The surface that this binder covers is a stretch of helices and loops on RecX, a regulatory protein from Pasteurellaceae. It mixes hydrophobic side chains with polar and charged ones, and the binder is a helical miniprotein of 94 residues. Every structure and outcome here is computed, and nobody has measured binding.

Target sequence: MENLALNYVLKLLAIRDYSEYELRCKMQAKAFSEQEIEQTIAKCQEKNWQNDFRFCEYFLLSRVHKGYGLQRIKQELQQKGIQNEVMQHALEQADIDWYALAQQTLAKKFPDYATVSDFKTKQKMWRFLLSRGFSQEEISEAFKAQD

Starting binder: DDEEFFEELIEEFGSEEVARRIFIARPLMENGNPLDVVRDLYEELPEDIRRREGIPPPSDEEFERALERNEDPAEFLVALARGYLELEEEEEEQ

Folding the sequences together gives this model.
Amino acid sequence: MENLALNYVLKLLAIRDYSEYELRCKMQAKAFSEQEIEQTIAKCQEKNWQNDFRFCEYFLLSRVHKGYGLQRIKQELQQKGIQNEVMQHALEQADIDWYALAQQTLAKKFPDYATVSDFKTKQKMWRFLLSRGFSQEEISEAFKAQD
Amino acid sequence: DDEEFFEELIEEFGSEEVARRIFIARPLMENGNPLDVVRDLYEELPEDIRRREGIPPPSDEEFERALERNEDPAEFLVALARGYLELEEEEEEQ
Repeated sequence: MENLALNYVLKLLAIRDYSEYELRCKMQAKAFSEQEIEQTIAKCQEKNWQNDFRFCEYFLLSRVHKGYGLQRIKQELQQKGIQNEVMQHALEQADIDWYALAQQTLAKKFPDYATVSDFKTKQKMWRFLLSRGFSQEEISEAFKAQD
Repeated sequence: DDEEFFEELIEEFGSEEVARRIFIARPLMENGNPLDVVRDLYEELPEDIRRREGIPPPSDEEFERALERNEDPAEFLVALARGYLELEEEEEEQ
């Protein structure tokens, strides 16, 4: 069946998962009507072609593998329109050790971090982990793990 | 049916994510020319992905030769999707 809105969205989803909000934004930018948008999203969700929980799980694990902390990942997921309930469910299922992740991220970026005594360099490493979205407690413990 | 086909794709390609991309592209390919579908998907990619070495736009001749060798266009879709995911990872790190 020829359906311009559905075909457009299927082309997007054939490349990667998208959040519902992302699809709405893209369809609005293409000037599809609100009715077309609602019908298309409903069809994609019925067929499990689009699923916010699946998107959230994938996005979360991808960011974790890149060494990002919870605060930054939450902000990014909120910007993609993921509801708090969906996010919390994905976090519970993933059961991520954020303390271990902070230590691994630190060691990957700064392999010699355990031997650094220079205050200026320690401050740089601390700011790096903060920008990655780790908490003060996670960062503090990351520096202790190799002592 | 659809579930059975999806499971066969997972088994064939060894990845649920890859299988999902092919599964979603199926309605497009069944109702159109597979070469045109692959070309359209390629053109929807960010320009940085399209400029990566080894991912030039497929000419009709290149795609037809792949079909003549009994190569599955789905493997081309997989390569494009993986290239897109790599570029996203690189951009987000900067």

The first mutant is P27A+Y84F, in binder helices 2 and 6. The starting design cannot be placed reliably, so the old residues have no contacts to report. The pair is predicted to strengthen binding greatly and is kept. A27 rests against the target's W49, and F84 against its I15. Removing proline may steady the helix, and losing a hydroxyl may suit the greasy isoleucine, but their effects cannot be separated.

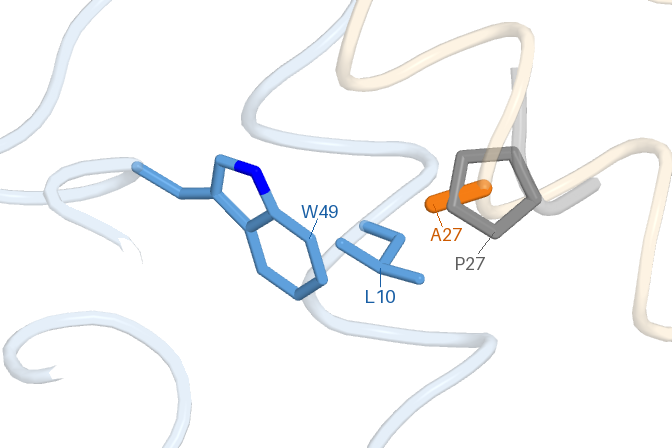
P27A beside target L10 and W49, with the old side chain gray, the new one orange and target residues blue. The close-ups each come from a single predicted structure, whose polar contacts are dashed; some don't hold up in repeat predictions, and the text doesn't count them.

R21D+A27F alters that alanine beside target W49, along with an arginine that lies against target A14 and R16 and hydrogen-bonds to the I15 backbone. It is expected to hurt badly, leaving no dependable pose. Aspartate probably cannot replace arginine's reach, and phenylalanine may crowd the tryptophan.

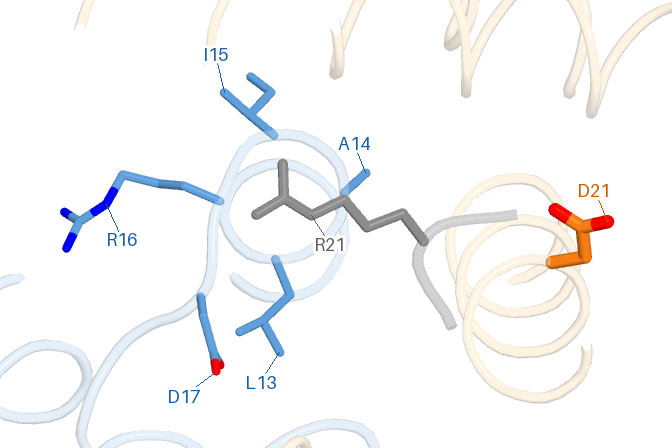
R21D overlaid on the earlier pose, near target A14, I15 and R16.

In F84M+E93Q, the phenylalanine meets target I15 and the glutamate grazes K66. Binding is predicted to diminish sharply. M84 only brushes target A14, Q93 has no steady partner, and binder E92 loses its hydrogen bond to S62. Binder R21 gains contact with I15, but flexible methionine may be a poor substitute for the ring.

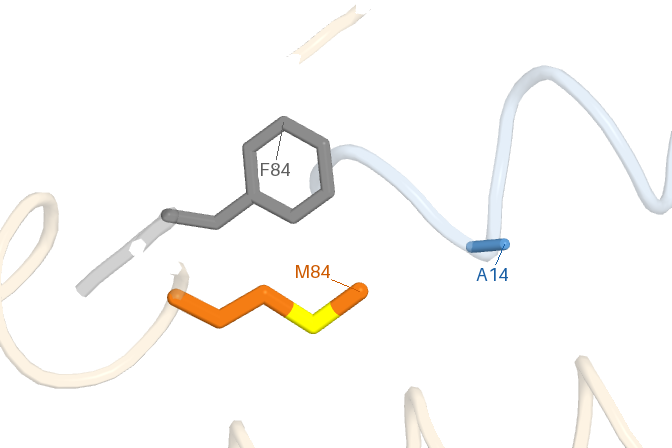
F84M near target A14, with the old binder overlaid on the new pose.

N31T+F84V replaces an asparagine hydrogen-bonded to target N7 and, again, the ring against I15. It comes out far behind in the prediction, with its placement uncertain. Both new residues are branched near the backbone, which helices tend to dislike, and may fall short of the old partners.

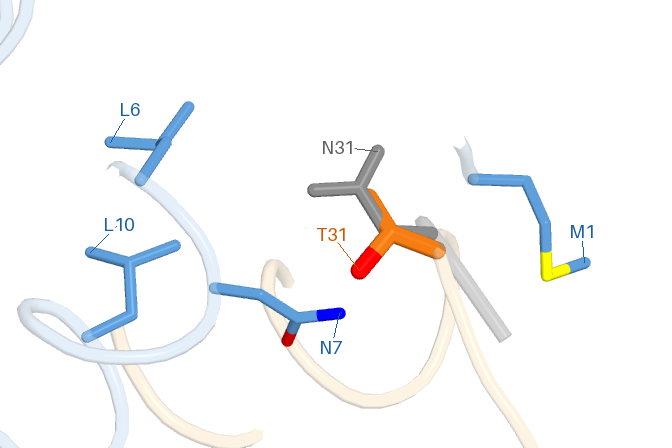
N31T among target M1, L6, N7 and L10.

F23V+E92A+E93A trims a ring lying against target W49, a glutamate hydrogen-bonded to S62 and another skimming K66. The change is predicted to be neutral and is not kept. V23 just reaches W49, and both alanines brush target H65. The larger side chains seem dispensable, unless gains and losses cancel.

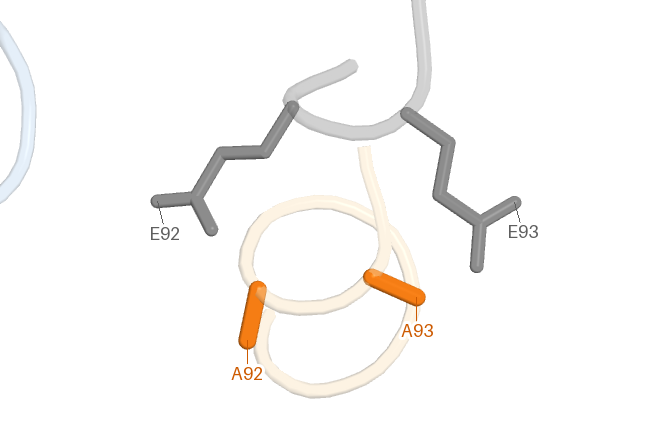
E92A+E93A, with the old binder overlaid on the new pose and no target residue close enough to draw.

E89A+E92A removes a glutamate in faint contact with target K66 and the one bonded to S62. This is predicted to be beneficial, and the mutant becomes the best design so far. A89 has no steady contact, while A92 lightly touches S62 and K66. The contacts do not explain the gain, though alanine might stabilize this very acidic helix.

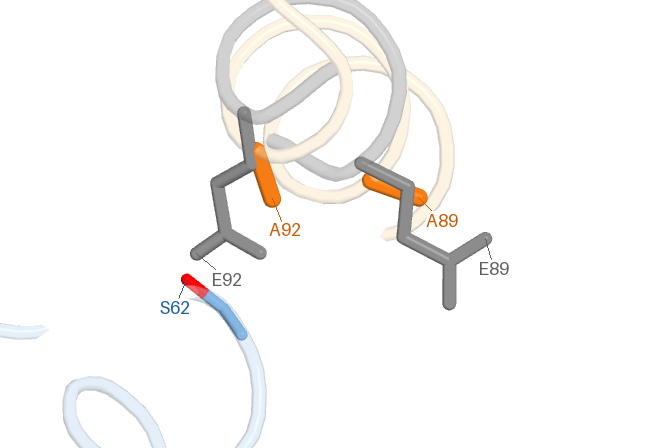
E89A+E92A near target S62, with the old binder overlaid on the new pose.

I24V+E91Q shortens an isoleucine nestled among target L10, L13, A14 and W49, and neutralizes a glutamate at the edge of K66. It is predicted to weaken binding greatly, and no reliable pose emerges. Valine may underfill the hydrophobic patch, although the lost charge could also matter.

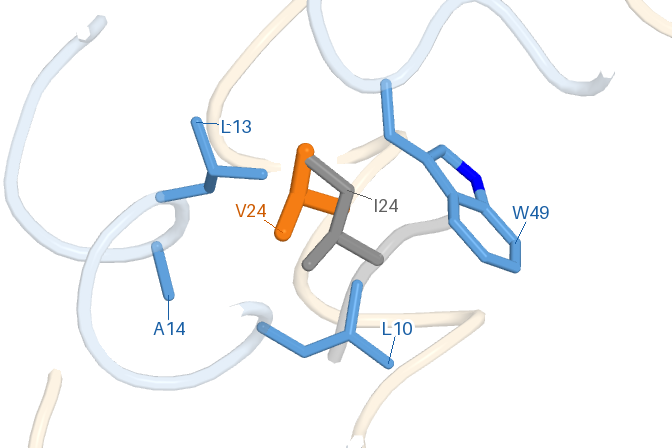
I24V among target L10, L13, A14 and W49.

R21Q+D40Q+F84W changes the arginine at the target's I15 backbone, an aspartate salt-bridged to K11 and the ring against the I15 side chain. The trio is expected to hurt severely, and the binder cannot be placed with confidence. Shorter reach, a lost charge pair and a bulkier ring are all plausible causes.

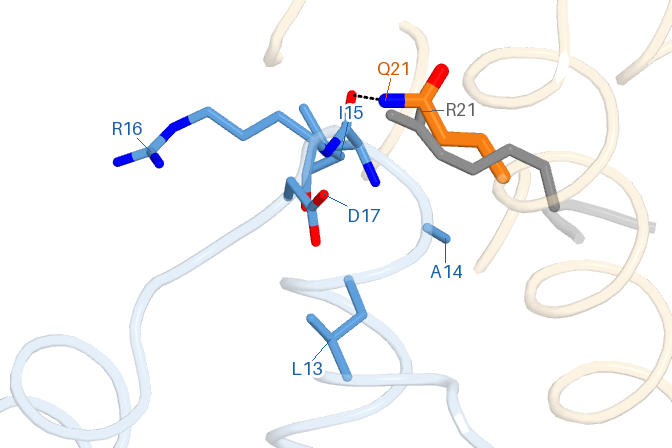
R21Q beside target A14, I15 and R16.

In E44I+Q94Y, the glutamate leans on target I15 and the terminal glutamine makes a backbone hydrogen bond to K66. The mutant falls far behind in the prediction and has no trustworthy pose. The old contacts offer little explanation, but a hydrophobic neighbor evidently does not guarantee that isoleucine will fit.

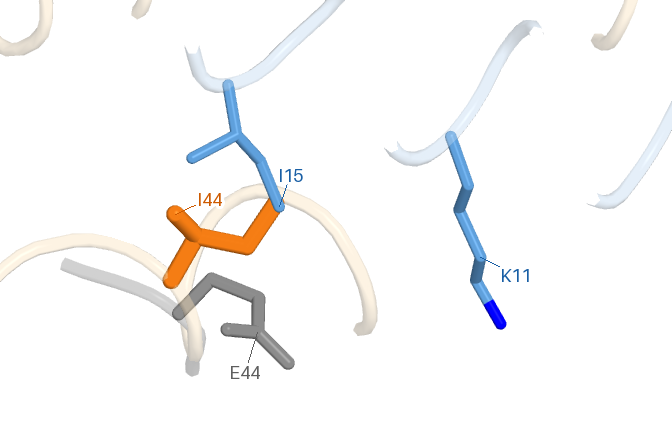
E44I overlaid on the earlier pose, near target K11 and I15.

I24V+A27I shrinks the side chain in the target's hydrophobic patch and enlarges its neighbor against W49. Predicted binding weakens drastically, with no settled placement. Extra bulk at 27 apparently cannot make up for less at 24, and may itself get in the way.

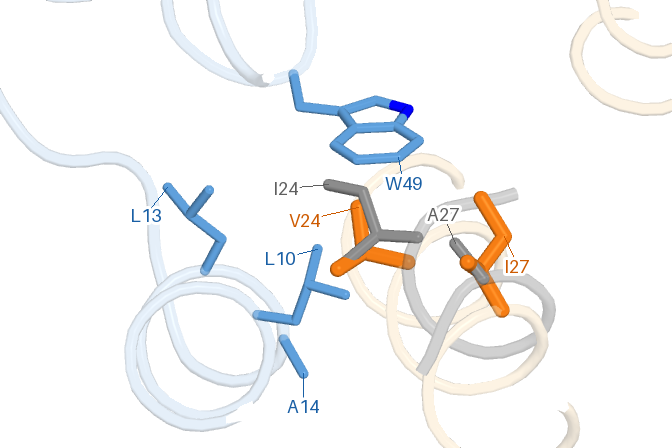
I24V+A27I facing target L10, L13, A14 and W49.

R20L+F23Y+D40E involves an arginine that bonds to the target's N48 backbone and lies against the like-charged R54, plus the ring on W49 and the aspartate paired with K11. It is predicted to be strongly deleterious. Yet L20 still meets R54, Y23 keeps W49 and bonds to the K47 backbone, and E40 retains the salt bridge. The N48 bond goes, as do contacts from binder R21 and E88 to R16 and from F84 to I15, so the cost may be spread out.

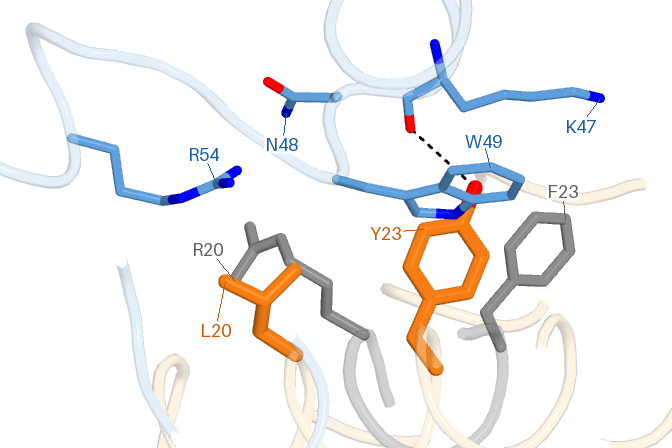
R20L+F23Y around target K47, N48, W49 and R54.

D40N+E88P alters the partner of target K11 and a glutamate that rests against R16 and bonds to the D17 backbone. It is predicted to diminish binding steeply, leaving the pose unresolved. Asparagine cannot form the salt bridge, and proline probably disrupts helix 6.

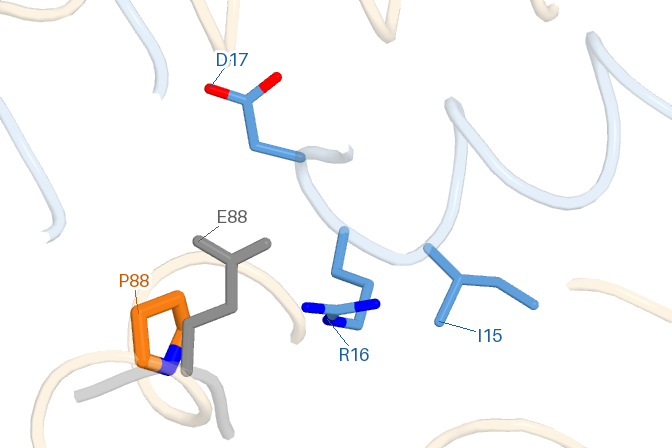
E88P overlaid on the earlier pose, near target I15, R16 and D17.

E17A+L28A+E44A cuts back a glutamate grazing target Y58, a leucine against N7, L10 and K11, and the glutamate on I15. The predicted effect is neutral, and the mutant is set aside. A17 has no steady partner, A28 keeps L10 and A44 keeps I15. The pose shifts, bringing binder A27 to L10, N31 to L6 and R21 to the A14 backbone. These gains may offset the loss of the same R16 and I15 contacts that R20L+F23Y+D40E gave up.

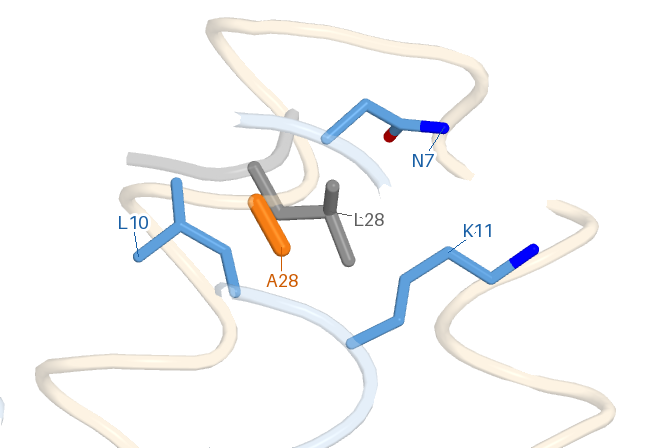
L28A beside target N7, L10 and K11.

R20L+E88M+E91K replaces the arginine at target N48 and R54, the glutamate at R16 and D17, and the one skimming K66. It is expected to hurt greatly, and no credible pose remains. The new side chains cannot make the old hydrogen bonds, and K91 may repel the target's lysine.

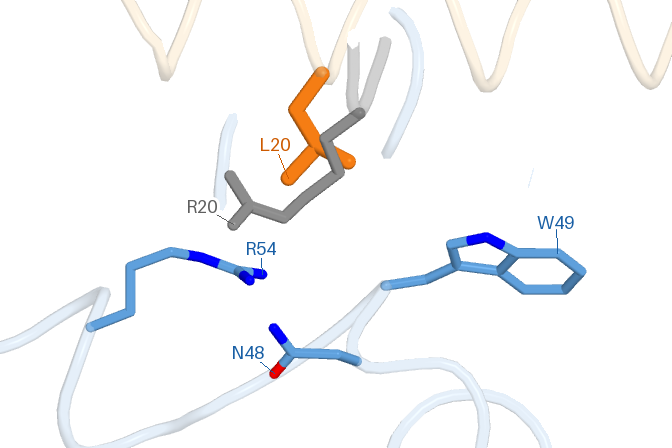
R20L near target N48, W49 and R54.

F84M+E88F+E91K changes helix 6 where it meets target I15, R16, D17 and K66. The prediction puts it far behind. None of the new residues holds a steady contact, suggesting that this helix disengages. Binder R20 gains a salt bridge to D17, but D2 loses its bridge to K47 and F23 leaves W49.

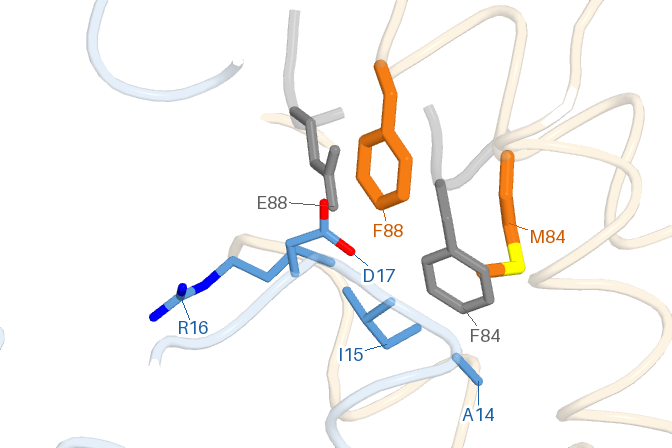
F84M+E88F near target A14, I15, R16 and D17.

V18L+F23V+L28A combines a position without steady target contact, the ring on W49 and the leucine against N7, L10 and K11. It is predicted to boost binding greatly and becomes the best design so far. L18 still has no steady partner, V23 keeps W49, and A28 touches L10 while its backbone bonds to N7. Binder D2 now reaches W49, and N31 meets L6 and bonds backbone to backbone with N3. Smaller side chains may let helix 2 sit closer, but F23V and L28A each appeared in neutral mutants, so L18 or the combination may matter.

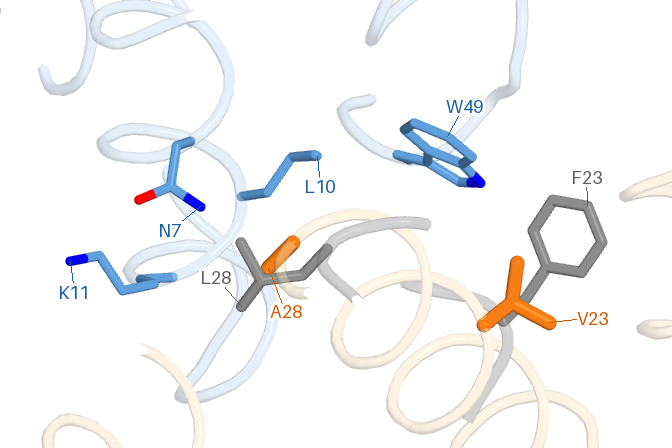
F23V+L28A facing target N7, L10, K11 and W49.

A28L+A92E restores two starting residues where alanines contact target N7 and L10 and lightly touch S62, H65 and K66. The reversal is predicted to weaken binding and is dropped. L28 meets N7, L10 and K11, E92 meets S62, and binder R20 and E44 gain polar contacts. However, the N31 backbone bond to N3 disappears, along with the contacts of D2 with W49 and V37 with K11. Added bulk may disturb the close fit.

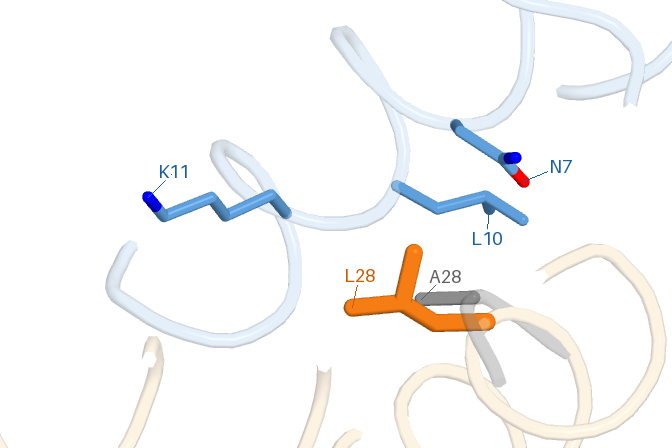
A28L beside target N7, L10 and K11.

The best design overall carries V18L+F23V+P27A+L28A+Y84F+E89A+E92A. It has a confidently modelled interface and comes out far ahead of the start in the prediction.

Final binder: DDEEFFEELIEEFGSEELARRIVIARAAMENGNPLDVVRDLYEELPEDIRRREGIPPPSDEEFERALERNEDPAEFLVALARGFLELEAEEAEQ

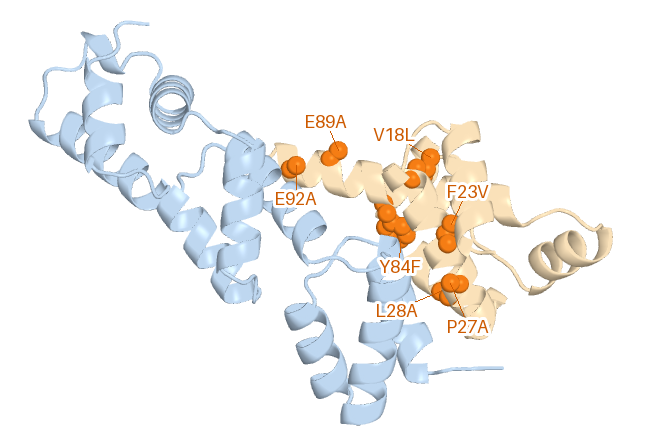
The final complex, with the target pale blue, the binder pale orange and side chains that differ from the start as orange spheres.

The predictions favor a close hydrophobic fit along binder helix 2, with isoleucine at 24 against target L10, L13, A14 and W49, and small V23, A27 and A28 around it. Target I15 is covered by binder L41, E44 and F84, with phenylalanine the favored residue at 84. Around this core, they favor arginine at 21 for the target's I15 backbone, arginine at 20 beside R54, asparagine at 31 near N3 and L6, and aspartates at 2 and 40 opposite K47 and K11. Near the binder's tail, they favor alanines at 89 and 92 while retaining E88 and E91.

They disfavor designs that shrink 24, enlarge 27, replace F84 or either arginine, remove the charge at 40, or put proline into helix 6. Because every mutant combines replacements, these preferences are inferences from groups of changes.